Biochemist: The target is a DUF4388 domain-containing protein from Dictyoglomus: MFLEGKLEALDFITLISFLTYSNKTGILEISINHNEGLIFIYNGEVYNVYYNKRWGKDALFEIVLYEYIDFCFIEGNYKVERKIWDRSEKIILELLKDYDERKALELCSVNV

The starting nanobody is: EVQLVESGGGLVQAGGSLRLSCVASGIILDGQVHAWYRQPPGNERDWVATIHDDVTVYADSVKGRFTVSRDNAKNTLYLQMNSLEPEDTATYYCWDLRNKIWGQGTLVTVSS

Predicted complex (target, then binder):
Amino acid sequence: MFLEGKLEALDFITLISFLTYSNKTGILEISINHNEGLIFIYNGEVYNVYYNKRWGKDALFEIVLYEYIDFCFIEGNYKVERKIWDRSEKIILELLKDYDERKALELCSVNV
Amino acid sequence: EVQLVESGGGLVQAGGSLRLSCVASGIILDGQVHAWYRQPPGNERDWVATIHDDVTVYADSVKGRFTVSRDNAKNTLYLQMNSLEPEDTATYYCWDLRNKIWGQGTLVTVSS
């Protein structure tokens, strides 16, 4: 399957949720301004992320800081080292919490 | 003004080797996500390989036989194809994620 588009941060979390719930296996390729990244998914589990020269869970949380994310999902079975051992449901809840906290801080800091 | 131009396709006997090139103009390949796809006659376009920085990933059907690489000085993406099989017969395309641009394609025919 080949799927592409442009997303804002909340829509990106929704895309991850969809891929997880649908038990998809593949690579989610992303492009954000000056940096690009790879998200590795097997049977709905995000098991590694490469972004900004870093691997793992911290790389994933950096991605959701940005307003616009171009993406392409490539279905298939790929073999890279697993570096994220959390269940995808937990990861998604953490991403949503992080997004909500950041949104709350923005509303307190900027009245426009 | 952004262009990707593939070359290096041709007729080769099964078991043979071929190297494809994708020359980019109007963009810089370094630091970005690029991929090779192929379209067998009468079929849909299939993903072959992706490269980003030092990270390379391959479709199961080509793993161990194909190698993707990049020469940043020449702004060129390569696909080295070894141990070719008749099932590798297809038009091969390079893909740029950031600009969502395909090359024109180069035909590879593998005879038995």
């Amino acid at each position: 399957m080949f799927l592409e588009g442009k997303l804002e941060a909340l829509d990106f979390i929704t895309l991850i949720s969809f891929l997880t719930y649908s038990n998809k296996t593949g690579i989610l390729e992303i492009s954000i301004n000056h940096n690009e990244g790879l998200i590795f998914i097997y049977n709905g589990e995000v098991y590694n992320v490469y972004y900004n020269k870093r691997w793992g869970k911290d790389a994933l949380f950096e991605i959701v800081l940005y307003e616009y994310i171009d993406f392409c999902f490539i279905e298939g079975n790929y073999k890279v080292e697993r570096k994220i051992w959390d269940r995808s449901e937990k990861i998604i809840l953490e991403l949503l919490k992080d997004y909500d906290e950041r949104k709350a801080l923005e509303l307190c800091s900027v009245n426009v | 003004e952004v262009q990707l131009v593939e070359s290096g396709g041709g007729l080769v006997q099964a078991g043979g080797s071929l190297r494809l090139s994708c020359v980019a103009s109007g963009i810089i390949l370094d630091g970005q996500v690029h991929a090779w796809y192929r379209q067998p006659p009468g079929n849909e376009r299939d993903w072959v390989a992706t490269i980003h920085d030092d990270v390379t990933v391959y479709a199961d059907s080509v793993k161990g036989r194909f190698t993707v690489s990049r020469d940043n000085a020449k702004n060129t993406l390569y696909l080295q194809m070894n141990s070719l099989e008749p099932e590798d017969t297809a038009t091969y395309y390079c893909w740029d994620l950031r600009n969502k641009i395909w090359g024109q394609g180069t035909l590879v025919t593998v005879s038995s």

Where do they meet?

Structural biologist: On target strands that mix hydrophobic F2, I27, L38, F40 and Y50 with acidic E29, E36 and D70, and on nearby loops. Every structure and binding effect here is computed, not measured. Numbering runs sequentially along each chain, with no antibody scheme, and replacements are always in the binder. The best design so far is our parent sequence.

Biochemist: V33 in CDR1 contacts target E29 and E36, T50 in CDR2 hydrogen-bonds to E29, and L97 in CDR3 lies against E29, I30 and S31. Can I order V33L, T50N and L97S without losing binding?

Structural biologist: No, predicted binding drops sharply. The variant has no reliable placement. Serine may remove useful hydrophobic bulk, but any of the three could be responsible.

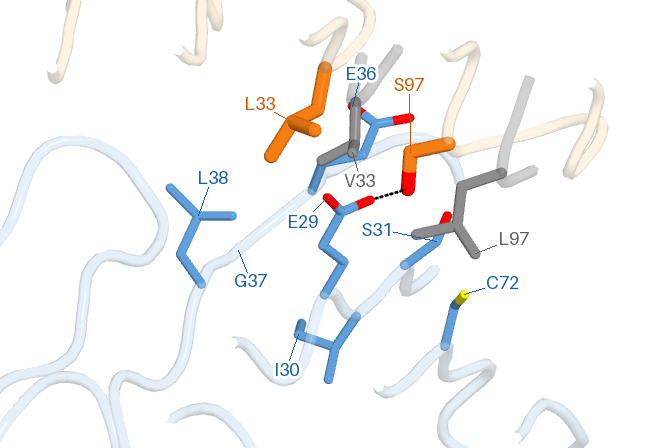
V33L and L97S near target E29, I30, S31 and E36, with old side chains gray, new ones orange and target residues blue. Here and below, any dashes link polar atoms that lie close in one sampled model; only those that persist from model to model count as bonds in the text.

Biochemist: Q32 touches target E36, while H52 hydrogen-bonds to the E36 backbone and contacts L38 and Y50. Is Q32R with H52A a stronger binder than the parent sequence?

Structural biologist: No, it is predicted to be weaker. Its position is uncertain, though alanine is probably too small to cover L38 and Y50.

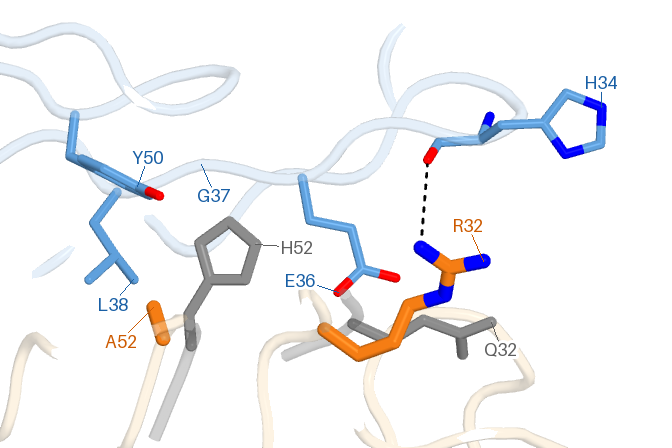
H52A and Q32R near target E36, L38 and Y50.

Biochemist: V57 rests against target I27 and F40, and R98 forms a salt bridge with E36. Would you keep V57I with R98H?

Structural biologist: Drop it; predicted binding suffers. No dependable structure emerges. Histidine, shorter and mostly neutral, would likely give up the salt bridge.

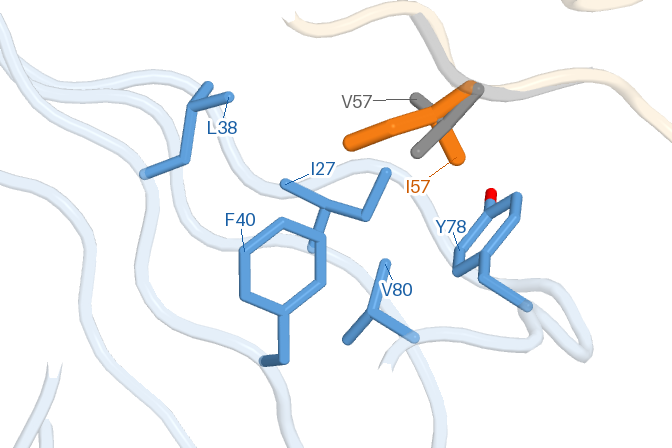
V57I, overlaid on the parent's pose, near target I27, L38 and F40.

Biochemist: K100 contacts target E4 and G5 and pairs with D70. Verdict on K100D with L97V, which shortens the side chain beside E29?

Structural biologist: Strongly detrimental in the prediction, with no trustworthy pose. An aspartate facing E4 and D70 could turn attraction into repulsion.

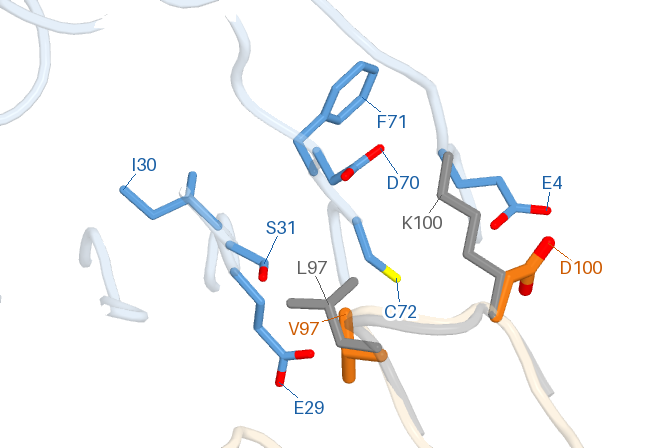
L97V and K100D, overlaid on the parent's pose, near target E4, E29 and D70.

Biochemist: W95 in CDR3 touches target F2. Can I safely order W95F with R98L, replacing the partner of target E36?

Structural biologist: No, expect binding to fall a long way. The complex is unresolved, but a smaller ring and a lost charge are both plausible costs.

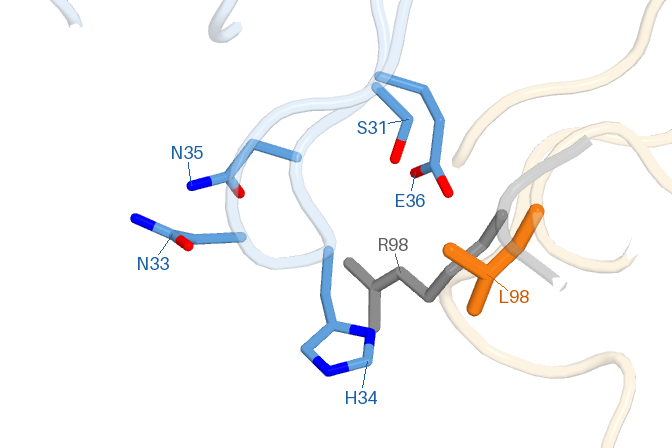
R98L near target H34, N35 and E36.

Biochemist: Does V33N with W95I bind more strongly, changing the contacts with target E29, E36 and F2?

Structural biologist: No, it is modelled as much weaker, again without a credible pose. Both replacements shed hydrophobic surface, which may matter.

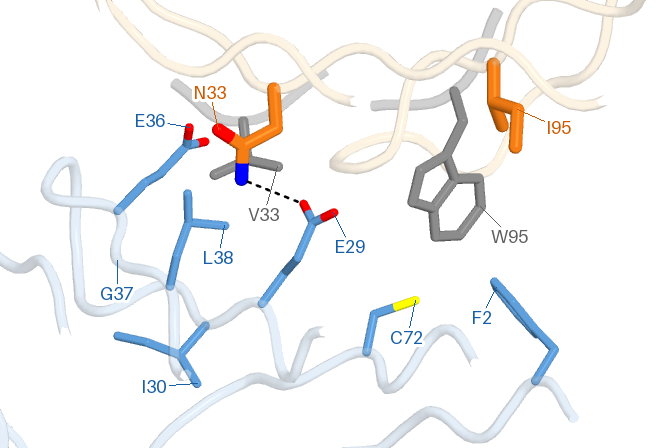
V33N and W95I near target F2, E29 and E36.

Biochemist: Q32 meets target E36, Y58 in CDR2 grazes N77 and Y78, and L97 meets E29, I30 and S31. Keep or drop Q32N, Y58L and L97F?

Structural biologist: Keep them; predicted binding improves greatly, and this becomes the parent sequence. F97 retains leucine's contacts and adds target F71 and C72, while N32 and L58 touch what their predecessors did. The hydrogen bond to target E29 passes from binder T50 to W95. The ring's wider coverage is the likeliest explanation, though it isn't isolated.

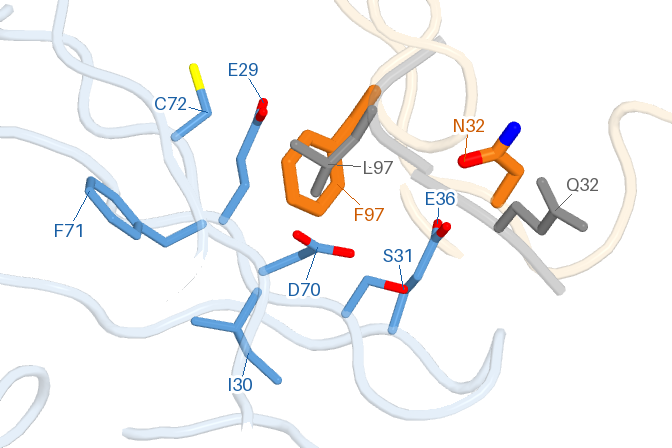
L97F and Q32N near target E29, E36, F71 and C72.

Biochemist: H52 still contacts target E36, L38 and Y50. Binder D53 hydrogen-bonds to Y50 and pairs with target K53. Verdict on H52L with D53T?

Structural biologist: Beneficial, as computed, so both enter the parent sequence. The pose shifts. L52 covers the same three residues, T53 hydrogen-bonds to target E36 through backbone and side chain, and framework R45 gains a backbone bond to target N77. Leucine plausibly suits the hydrophobic patch, and neutral threonine can approach a glutamate more easily than aspartate can.

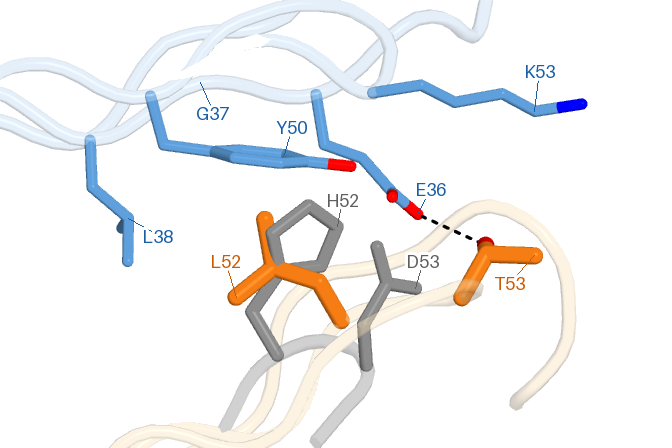
H52L and D53T near target E36, L38, Y50 and K53.

Biochemist: With L52 on that patch and R98 only brushing target H34, can I order L52N with R98H and retain binding?

Structural biologist: No, predicted binding drops steeply. N52 touches only target E36, H98 makes no lasting contact, and the bond from R45 to target N77 disappears. A polar amide seems a poor cover for L38 and Y50.

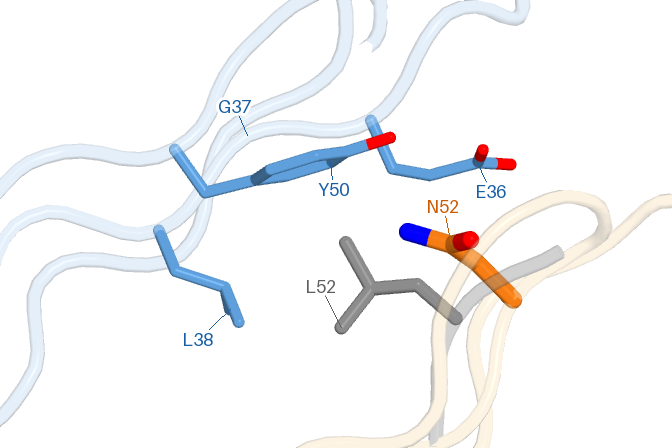
L52N near target E36, L38 and Y50.

Biochemist: Beside L52, D54 touches target K53 and V55 touches target Y50. Is the L52F, D54E and V55I variant stronger?

Structural biologist: No, far weaker by prediction. F52 adds target G37, E54 forms a salt bridge with K53, and I55 stays on Y50. Yet binder N32 and R45 lose their backbone bonds to target E36 and N77. The extra bulk may disturb how the nanobody sits.

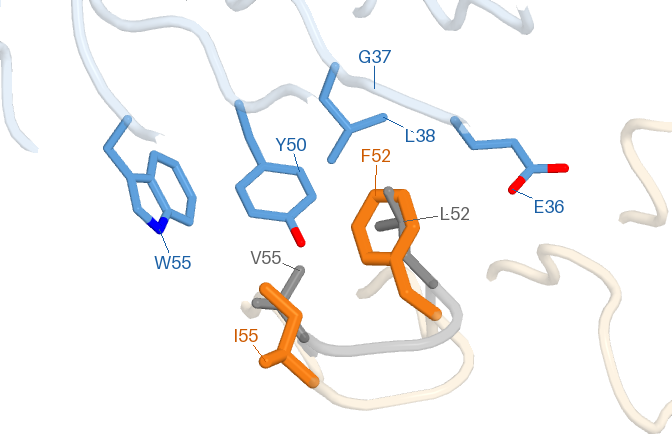
L52F and V55I near target G37, L38 and Y50.

Biochemist: V33 lies against target E29 and E36, and binder H34 has no consistent contact. Would you keep V33I with H34N?

Structural biologist: Keep it as the new parent sequence; predicted binding improves. I33 touches the same glutamates and N34 stays out of contact, so the contacts don't explain the gain. Isoleucine may fill the space better while preserving valine's beta branch, which the earlier leucine and asparagine lack.

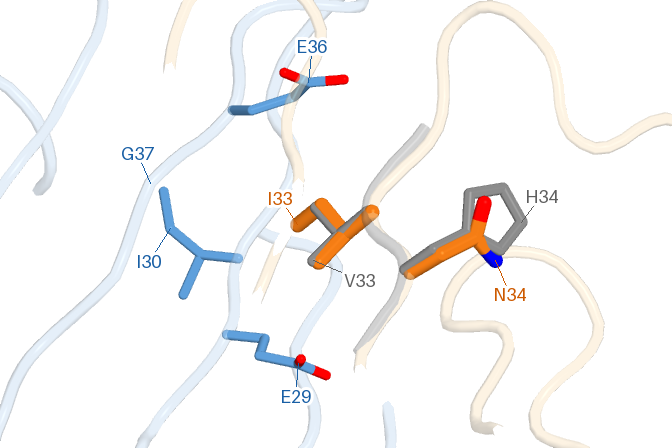
V33I and H34N near target E29 and E36.

Biochemist: L52 covers target E36, L38 and Y50, T53 bonds to E36, and F97 spans E29 to S31 and D70 to C72. Verdict on L52M, T53D and F97L?

Structural biologist: Heavily detrimental in the model. M52 loses target E36, D53 merely grazes K53, and L97 reaches only E29, E36 and C72. The framework's backbone bonds to target N77 go too. Several anchors seem to loosen together.

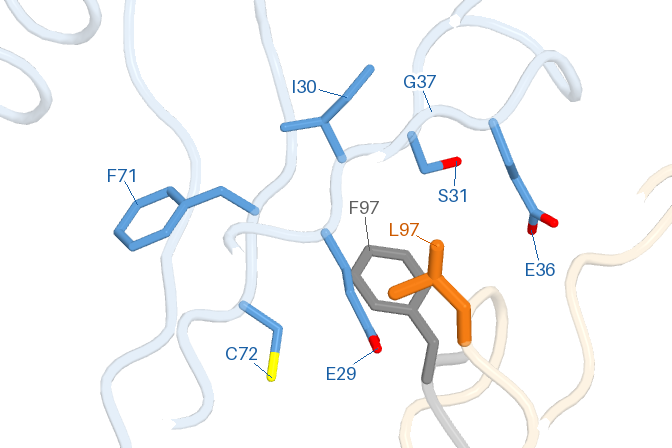
F97L near target E29, E36, F71 and C72.

Biochemist: Can I order F97L with D54N instead, changing the residue against target K53, without losing binding?

Structural biologist: No, a large loss is predicted. N54 still touches K53, but L97 retains just target E29 and I30, and binder K100 loses its salt bridge to D70. The missing ring is a likely cause, although the missing charge may contribute.

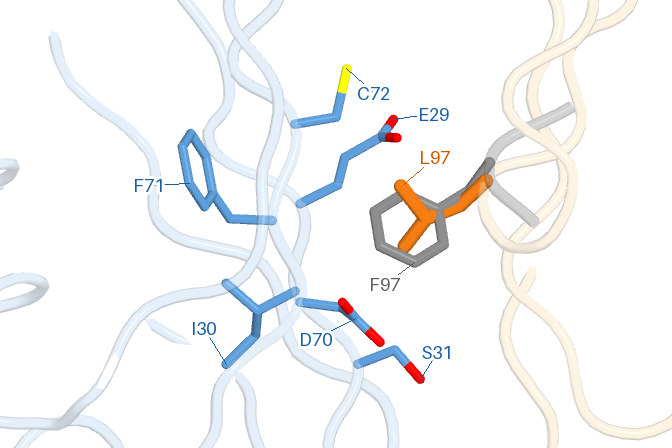
F97L near target E29, I30, D70 and F71.

Biochemist: N32 now only skims target E36. Is N32Q with F97L stronger than the parent sequence?

Structural biologist: No, it is computed to be far weaker. Q32 remains marginal, while L97 holds only target E29, and R45 loses its bond to N77. With so little changing at 32, the evidence points toward phenylalanine at 97.

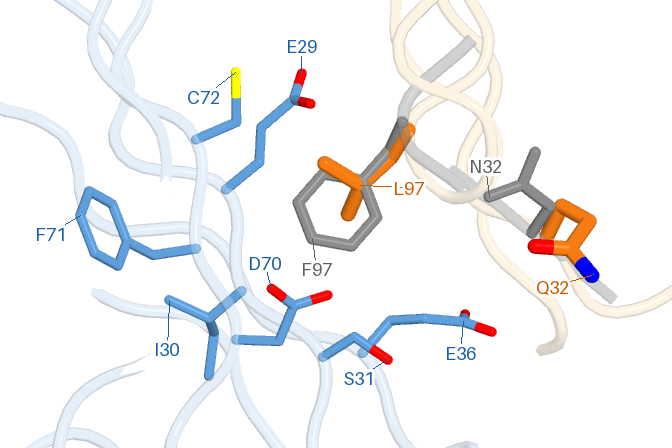
F97L and N32Q near target E29, E36 and C72.

Biochemist: G31 in CDR1 hardly reaches target E36, and T50 leans on L38. Keep or drop G31L with T50S?

Structural biologist: Either way; predicted binding is about the same, and the parent sequence stays. L31 remains peripheral and S50 only brushes L38, suggesting that threonine's methyl contributes little.

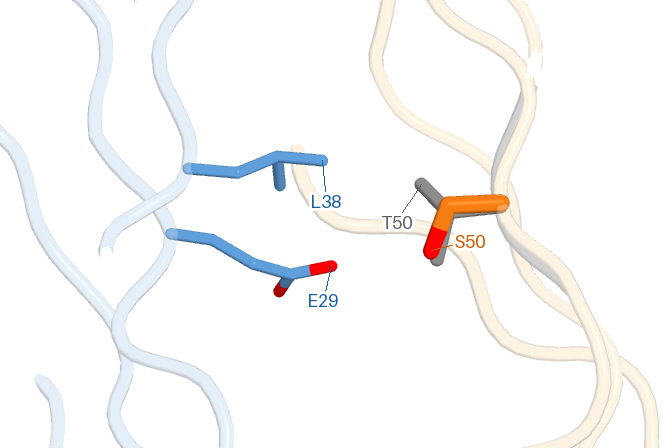
T50S near target E29 and L38.

Biochemist: T50 touches target L38, and V57 now rests on target W55. Verdict on T50I with V57K?

Structural biologist: Predicted to be very detrimental. I50 adds target I27 and K57 stays against W55, but backbone bonds from R45 and W47 to target N77, and from T53 to E36, are lost. Larger side chains here may lever the surfaces apart.

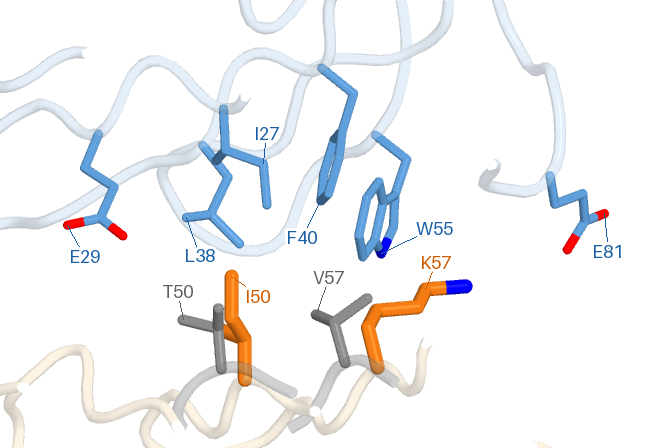
V57K and T50I near target I27, L38 and W55.

Biochemist: A35 in CDR1 grazes target E29, L52 covers the L38 patch, and D54 meets K53. Can I safely order A35S, L52I and D54G?

Structural biologist: No, binding is expected to drop. S35 remains marginal and I52 keeps leucine's partners, but G54 leaves target K53, and the bonds from T53 to E36 and R45 to N77 vanish. Glycine's flexibility or isoleucine's branching might reshape CDR2.

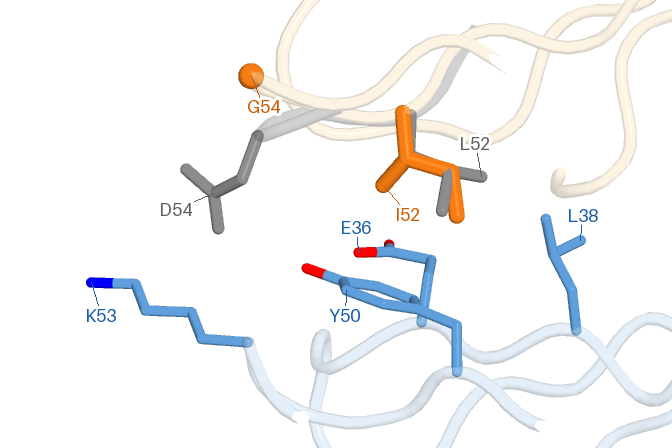
L52I and D54G near target E36, L38, Y50 and K53.

Biochemist: Is L52H with F97L stronger, restoring the starting residues against target L38 and E29?

Structural biologist: No, predicted binding is much weaker, with no convincing placement. That fits a role for both hydrophobic side chains without separating them.

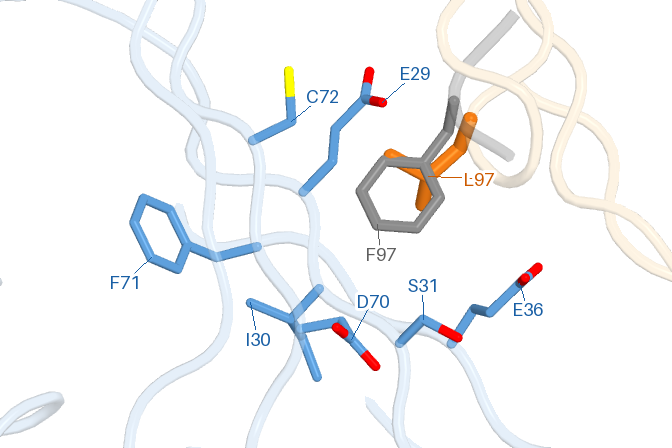
F97L near target E29, I30, F71 and C72.

Biochemist: Which design comes out best overall?

Structural biologist: The one carrying Q32N, V33I, H34N, H52L, D53T, Y58L and L97F. It is predicted to bind far better than the start, with a confidently modelled interface: EVQLVESGGGLVQAGGSLRLSCVASGIILDGNINAWYRQPPGNERDWVATILTDVTVLADSVKGRFTVSRDNAKNTLYLQMNSLEPEDTATYYCWDFRNKIWGQGTLVTVSS

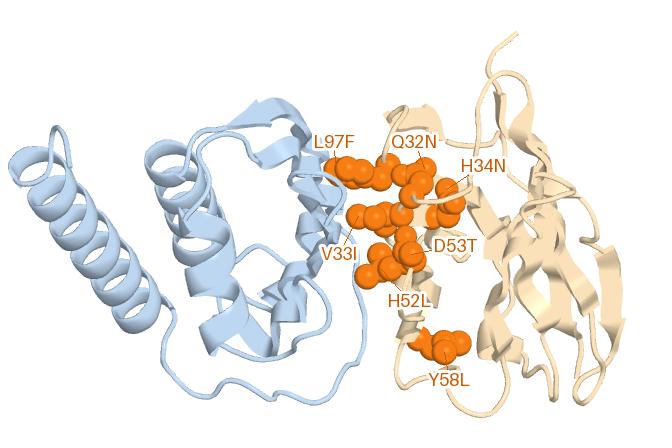
The final complex, target pale blue and binder pale orange, with side chains that differ from the start as orange spheres.

Biochemist: So what does this target want?

Structural biologist: The predictions favor an aromatic ring at binder 97, bridging target E29 to S31 and D70 to C72; leucine at 52 over L38 and Y50; a neutral hydrogen-bonding threonine at 53 facing E36; and beta-branched isoleucine at 33. Around these, they favor retaining binder W95 against target F2 and E29, K100 paired with D70, and the backbone bonds from R45 and W47 to N77.

They disfavor smaller residues at 95 and 97, polar or bulkier ones at 52, an acid at 100, and enlarging 50 and 57 together. Added contacts aren't enough if the backbone bonds are lost. Because every variant combines replacements, each preference remains an inference.